# A minibinder against the methyltransferase RsmD

The target is the 16S rRNA methyltransferase RsmD from Alphaproteobacteria: MRLIAGKYKGRRLQAPSGKHIRPTTDRMRETLFNLLQNSIGLEFDGLEVLDAFAGTGALGLEALSRGAAHVTFADKDRRSLLLVKENIALLKAEEQCRCLGMDAIRLPVPDHPYGLVFLDPPYHKNLIWPTIDNLLTKDALADGCVLVTECAGDEQPDLPEGFEELMSRTYGDSKITVLKFIK

The starting design is a 73-residue minibinder: QELSPDQKERFFRLILPDPLPNEDVVEYFFERGLLEMLREFVEYTRRHVSGRLADEVERAVRREQRERERRNQ

Predicted starting complex, target first:
Amino acid sequence: MRLIAGKYKGRRLQAPSGKHIRPTTDRMRETLFNLLQNSIGLEFDGLEVLDAFAGTGALGLEALSRGAAHVTFADKDRRSLLLVKENIALLKAEEQCRCLGMDAIRLPVPDHPYGLVFLDPPYHKNLIWPTIDNLLTKDALADGCVLVTECAGDEQPDLPEGFEELMSRTYGDSKITVLKFIK
Amino acid sequence: QELSPDQKERFFRLILPDPLPNEDVVEYFFERGLLEMLREFVEYTRRHVSGRLADEVERAVRREQRERERRNQ
Repeated sequence: MRLIAGKYKGRRLQAPSGKHIRPTTDRMRETLFNLLQNSIGLEFDGLEVLDAFAGTGALGLEALSRGAAHVTFADKDRRSLLLVKENIALLKAEEQCRCLGMDAIRLPVPDHPYGLVFLDPPYHKNLIWPTIDNLLTKDALADGCVLVTECAGDEQPDLPEGFEELMSRTYGDSKITVLKFIK
Repeated sequence: QELSPDQKERFFRLILPDPLPNEDVVEYFFERGLLEMLREFVEYTRRHVSGRLADEVERAVRREQRERERRNQ
């Protein structure tokens, strides 16, 4: 697993050793970030980012590499966050990162509203909209915040009011939907 | 990728403020095959936090070793 662009371009990250973890490939991450930058027109410089189901932290760390000001990594699995912490230390990026070992549906009020949120939960657990509902209740989303959701291709999550769908794409068994928050 | 001494110290500082159970930390090091770094973490903890906490981590190491032996029988 390698960071693709930005200040950490080409840096190899520590990867999980278990066969039960399916990391997003470097190619899929490249495709997603090219869509965000070139199709959506997202400017990474200065962004506050939430990686709400961090896993390996690859999405949040790529955003950091491309110029995000700060990334909050959340994961209920504390060992996933130890991997994230090892990768933060590898990059010497601890001053721009926060790790929260907790359920995404209970995340606290952030110091600054998020401008980019990744929501890549386990499939079929119906966690996308409860997490968004918590973020809305906490006023955690900046106006124009971009949310990147991933679910299984056969899932149909409800869309709360106040979001514009910017795109939706199916890649194999996965569906990626990009939303924009309209405050 | 092997962490430099500076990177290891940064990692240890990220672990220690967290109220994680010592079992999760120890299990992580075993799963990653990082037993030499685990010894360095115990020494860092002894030097920068307390001998009591370092002894707790060492006891968790011994528990994890016994548990892994049971799983391999």

The site centers on a target helix running from Arg78 to Leu90, flanked by loops bearing Gln14 to Ser17 and Lys92 and Glu94. The binder meets it with two helices and adjoining loops. All structures and binding outcomes here come from computation, not measurement. Each trial makes one substitution in the working design, the binder that has fared best up to then.

## Around target Glu86

Trial 1 is Leu34→Tyr, in the loop after the binder's second helix, where leucine only grazes target Glu86. The variant is predicted to bind better and becomes the working design. Tyrosine packs against Glu86 and hydrogen-bonds to it, probably supplying a polar partner that leucine cannot. Binder Arg32 trades its Glu86 salt bridge for a hydrogen bond to the target's Ala15 backbone.

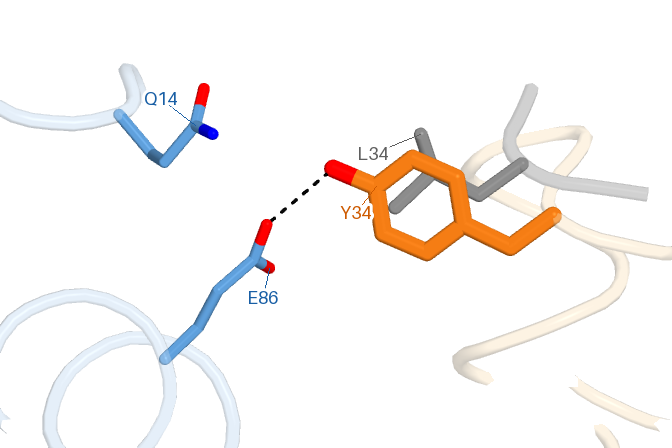
Leu34→Tyr near target Gln14 and Glu86, with the old side chain gray, the new one orange and target residues blue. Each close-up shows one of several predicted models, with close polar atoms joined by dashes; only those that persist from model to model count as bonds in the text.

Trial 2, Tyr34→Phe, removes the hydroxyl from that Glu86 contact. Predicted binding is far worse. The ring still packs, but its hydrogen bond is gone and Arg32 returns to Glu86, suggesting that the hydroxyl is what makes tyrosine valuable.

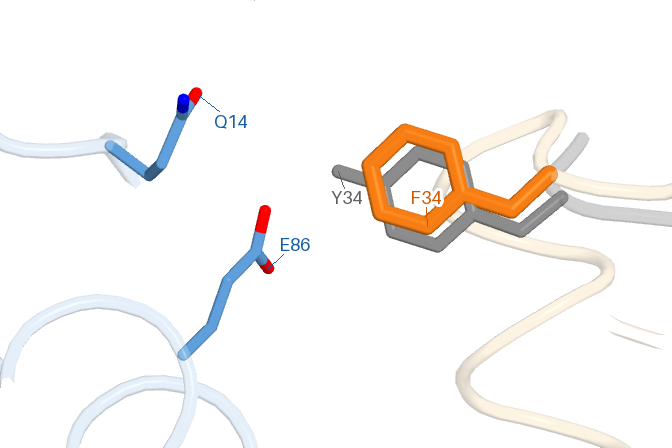
Tyr34→Phe with target Gln14 and Glu86.

Trial 3 makes Arg32→Met in the second helix, replacing the residue bonded to target Ala15. The design is predicted to bind about as well, and arginine stays. Methionine packs against target Gln14 and Ser17, which may offset the lost bond.

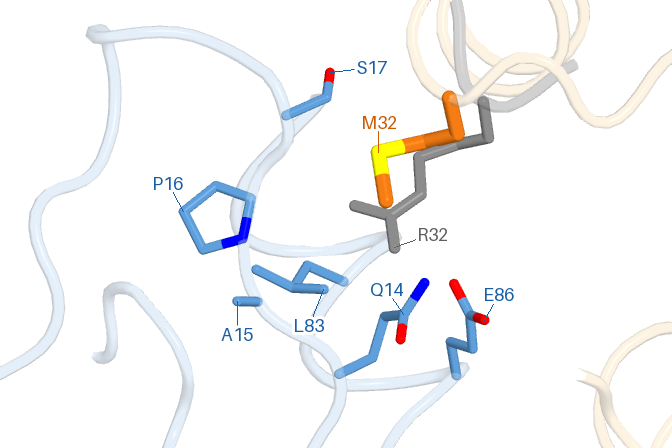
Arg32→Met beside target Gln14 to Ser17, Leu83 and Glu86.

## The first helix and target Lys85 to Glu94

In trial 4, Leu14→Gly removes a binder side chain lying against target Lys85, Ile88 and Glu94. This is predicted to bind far worse. The backbone hydrogen bond to Lys85 survives, so lost packing is the likely cause, perhaps compounded by glycine loosening the helix.

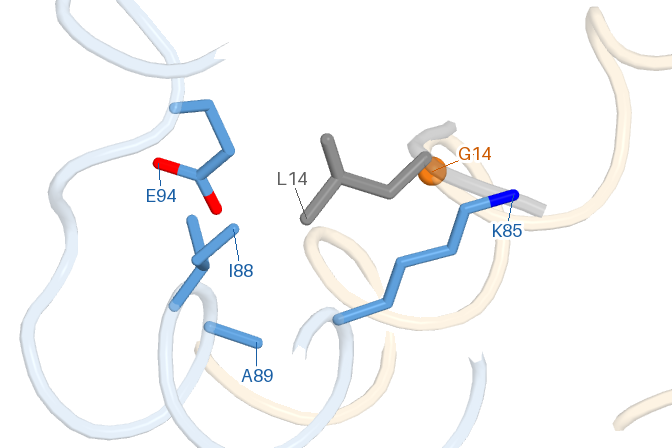
Leu14→Gly with target Lys85, Ile88, Ala89 and Glu94.

Trial 5 is Arg10→Tyr. The arginine rests on target Ala89, Lys92 and Glu94 and forms a salt bridge with Glu94. The tyrosine variant is predicted to bind much worse. Its ring touches the same residues but cannot pair charges with the glutamate, which probably explains the drop.

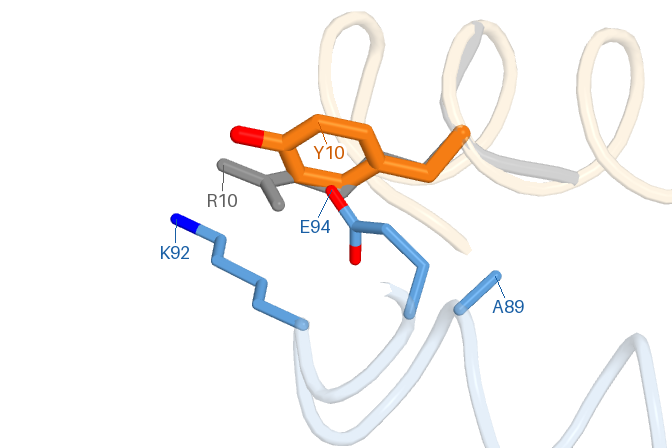
Arg10→Tyr with target Ala89, Lys92 and Glu94.

## The rim of the interface

Trial 6, Pro19→Asp, changes a residue between the binder's helices that has no steady target contact. The result is predicted to bind better, and Asp19 joins the working design. It makes no lasting contact either, though binder Leu20 now reaches target Leu81, while binder Glu27 and Glu31 lose their salt bridges to target Arg79. The loop may settle differently without proline, but the contacts give no clear explanation.

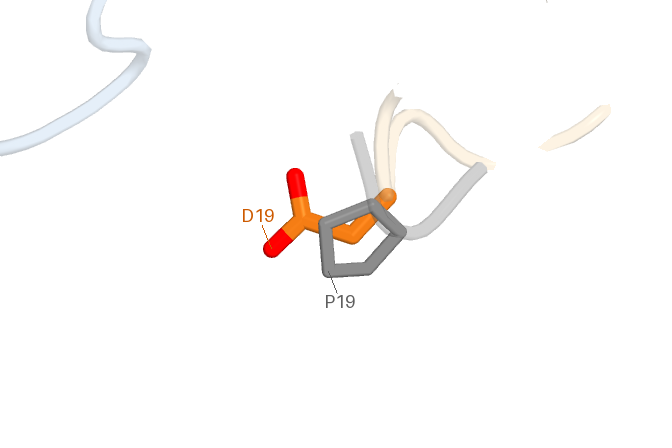
Pro19→Asp, with no target residue close enough to draw.

Trial 7 shortens a second-helix residue that brushes target Ser17 and Arg79, with Glu31→Asp. Predicted binding hardly moves, and glutamate is retained. Aspartate makes no steady contact, so the original touch seems dispensable.

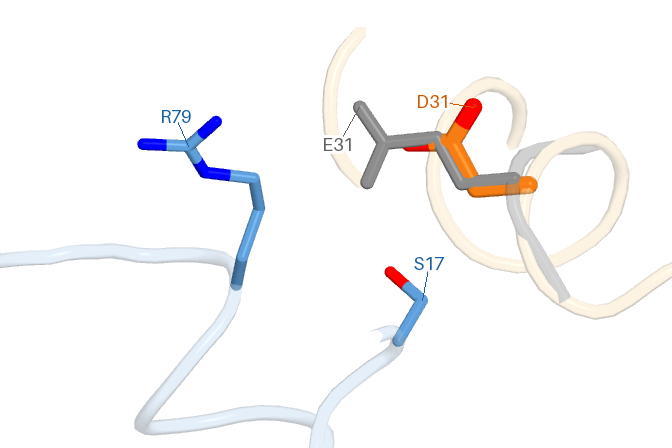
Glu31→Asp near target Ser17 and Arg79.

Trial 8 is Lys8→Gln, at a first-helix position without a regular target partner. The variant is predicted to bind worse. Glutamine finds no partner either. Elsewhere the Arg79 salt bridges return, while binder Asp24 loses one with target Arg78 and Leu20 leaves Leu81. Any effect is presumably indirect.

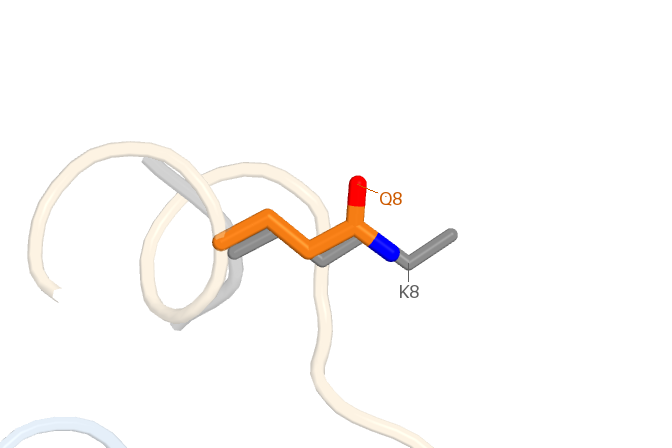
Lys8→Gln, with no target residue within drawing range.

In trial 9, Gln1→Arg alters the binder's N-terminus, which packs on target Arg12 and Leu90 and hydrogen-bonds to the Arg12 backbone and to Gln14. With arginine, the design is predicted to bind worse. Of these contacts, only the bond from its own backbone to Gln14 remains. A positive side chain may be unwelcome beside Arg12.

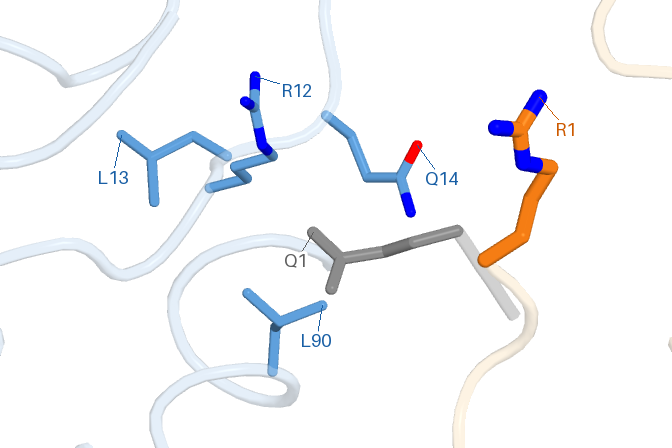
Gln1→Arg with target Arg12, Leu13, Gln14 and Leu90.

## Around target Leu82 and Lys85

Trial 10, Tyr28→Ser, replaces a second-helix ring that covers target Leu82 and Leu83 and hydrogen-bonds to Glu86. Predicted binding becomes far worse. Serine only skims target Arg79 and Leu82, apparently too short either to cover the leucines or to reach the glutamate.

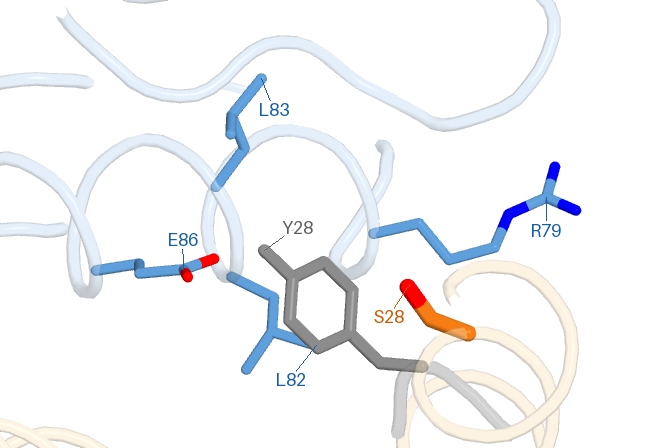
Tyr28→Ser with target Arg79, Leu82, Leu83 and Glu86.

Trial 11 introduces Val25→Lys in the same helix, where valine just reaches target Leu82. The prediction is essentially unchanged, so valine remains. Lysine makes equally faint contact, suggesting a tolerant position at the edge of the patch.

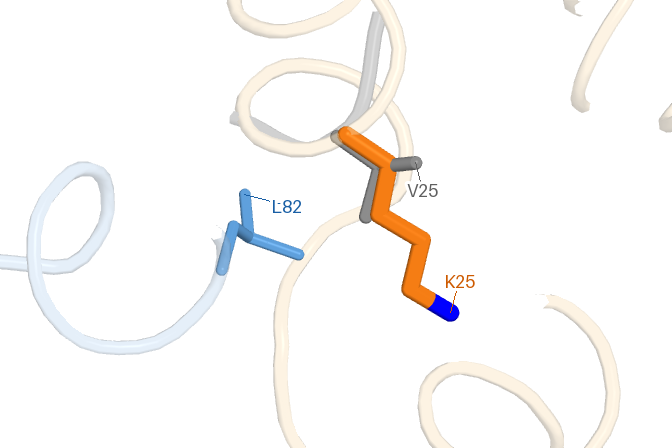
Val25→Lys beside target Leu82.

Trial 12 is Pro17→Gln, at the end of the binder's first helix, where proline has no steady target contact. This variant is predicted to bind better and becomes the working design. Glutamine only brushes target Lys85, and Leu20 loses its contact with Leu81. Neither explains the gain, which may come from a less constrained backbone.

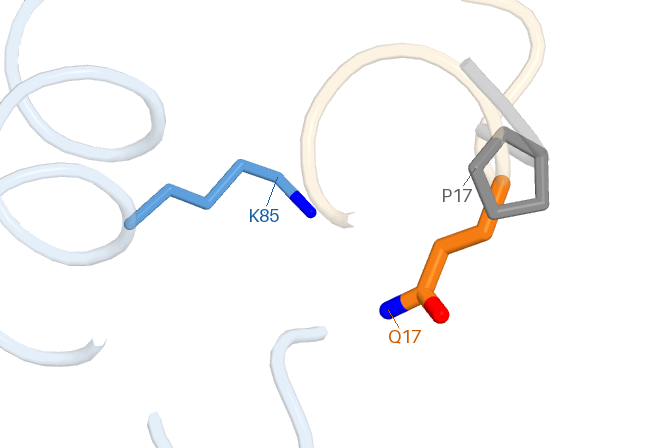
Pro17→Gln beside target Lys85.

Trial 13 makes Leu14→Lys, with the binder's leucine now packed against target Lys85, Ile88, Ala89 and Glu94. The design is predicted to bind far worse. Lysine hydrogen-bonds to the target's Cys97 backbone, but it keeps only the Lys85 packing and loses the backbone bond to that residue. As with glycine, the loss of nonpolar packing seems the likeliest cause.

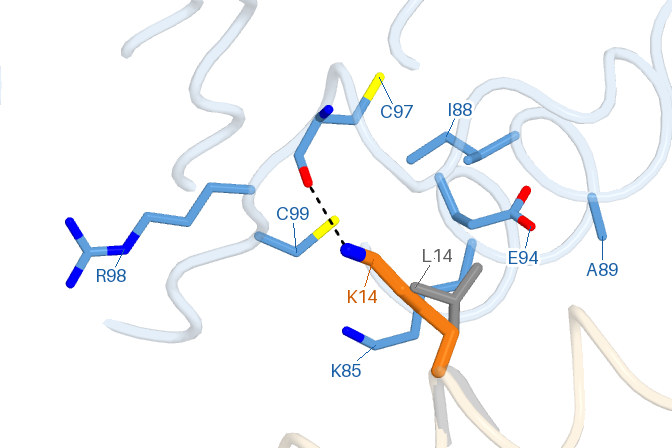
Leu14→Lys with target Lys85, Ile88, Ala89, Glu94 and Cys97 to Cys99.

Trial 14, Tyr28→His, puts a smaller ring where tyrosine spans target Leu82, Leu83 and Glu86. It is predicted to bind worse, though less severely than the serine variant. Histidine keeps the Glu86 hydrogen bond and Leu82 packing but misses Leu83. Both results suggest that hydrophobic coverage matters alongside the polar bond.

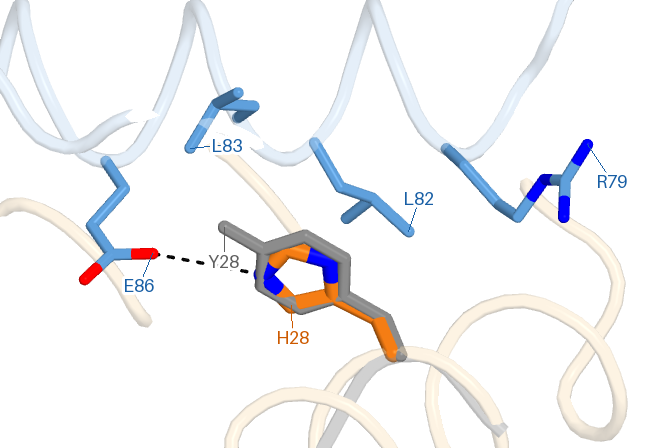
Tyr28→His with target Arg79, Leu82, Leu83 and Glu86.

In trial 15, Ile15→Tyr enlarges a first-helix side chain resting on target Leu82. Binding is predicted to be much worse. Tyrosine still touches Leu82, but binder Leu20 comes away from target Arg78 and Leu82, and binder Leu14 loses its backbone bond to Lys85. The ring probably crowds its neighbors out of place.

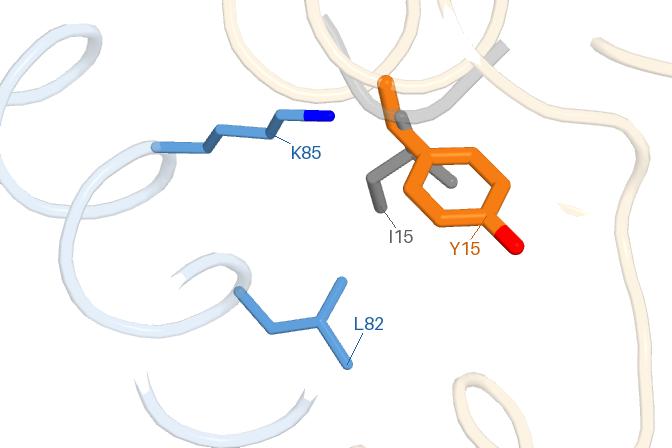
Ile15→Tyr with target Leu82 and Lys85.

Trial 16 is Gln17→Asp, where the binder's glutamine lightly touches target Lys85. The two are predicted to bind about equally, and glutamine stays. Aspartate has no steady contact, which suggests the earlier gain owes more to removing proline than to touching Lys85.

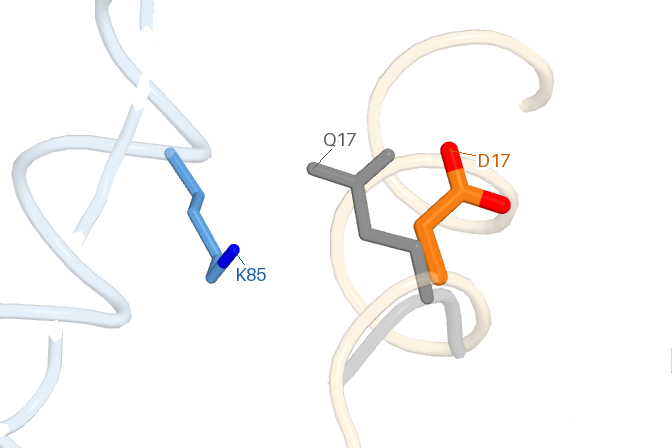
Gln17→Asp near target Lys85.

Trial 17, Phe11→Met, replaces a first-helix ring lying across target Lys85 and Glu86. The variant is predicted to bind worse. Methionine keeps only the Glu86 contact, and binder Leu20 loses target Arg78. A broad ring probably covers the aliphatic stems of Lys85 and Glu86 better than a flexible chain does.

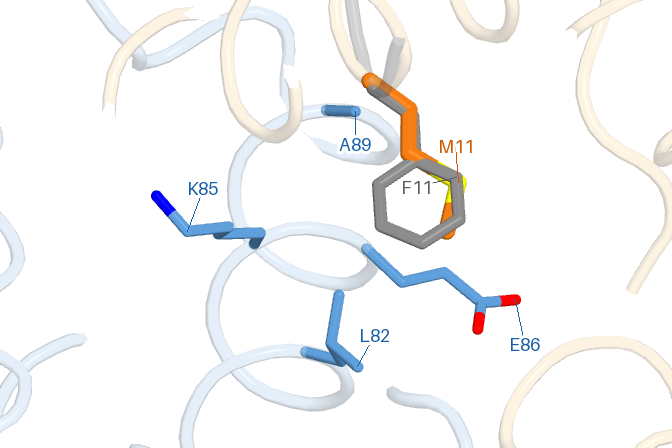
Phe11→Met with target Leu82, Lys85, Glu86 and Ala89.

## What RsmD wants from a binder

The best design carries Leu34→Tyr, Pro19→Asp and Pro17→Gln, and is predicted to bind far better than the starting design, with a confidently modelled interface.

Its sequence is: QELSPDQKERFFRLILQDDLPNEDVVEYFFERGYLEMLREFVEYTRRHVSGRLADEVERAVRREQRERERRNQ

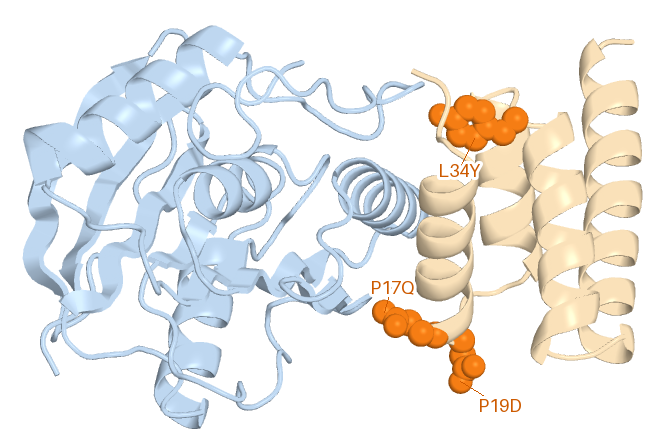
The final complex, with the target pale blue, the binder pale orange and side chains that differ from the start as orange spheres.

The predictions favor close packing along the target helix, with polar partners for its nearby glutamates. On the binder's first helix, that means Arg10 paired with target Glu94, nonpolar Leu14 against Ile88 and its neighbors, aromatic Phe11 across Lys85 and Glu86, and compact Ile15 on Leu82. Tyrosine is favored at binder positions 28 and 34, where each hydrogen-bonds to target Glu86 and Tyr28 also covers Leu82 and Leu83.

Away from this core, the predictions prefer polar residues to proline at binder positions 17 and 19, and keep Gln1 and Lys8. Positions 25, 31 and 32 tolerate the substitutions tried. What they disfavor is shrinking or charging Leu14, adding bulk at 15, losing the charge at 10, using smaller side chains at 11 or 28, and removing the hydroxyl of Tyr34.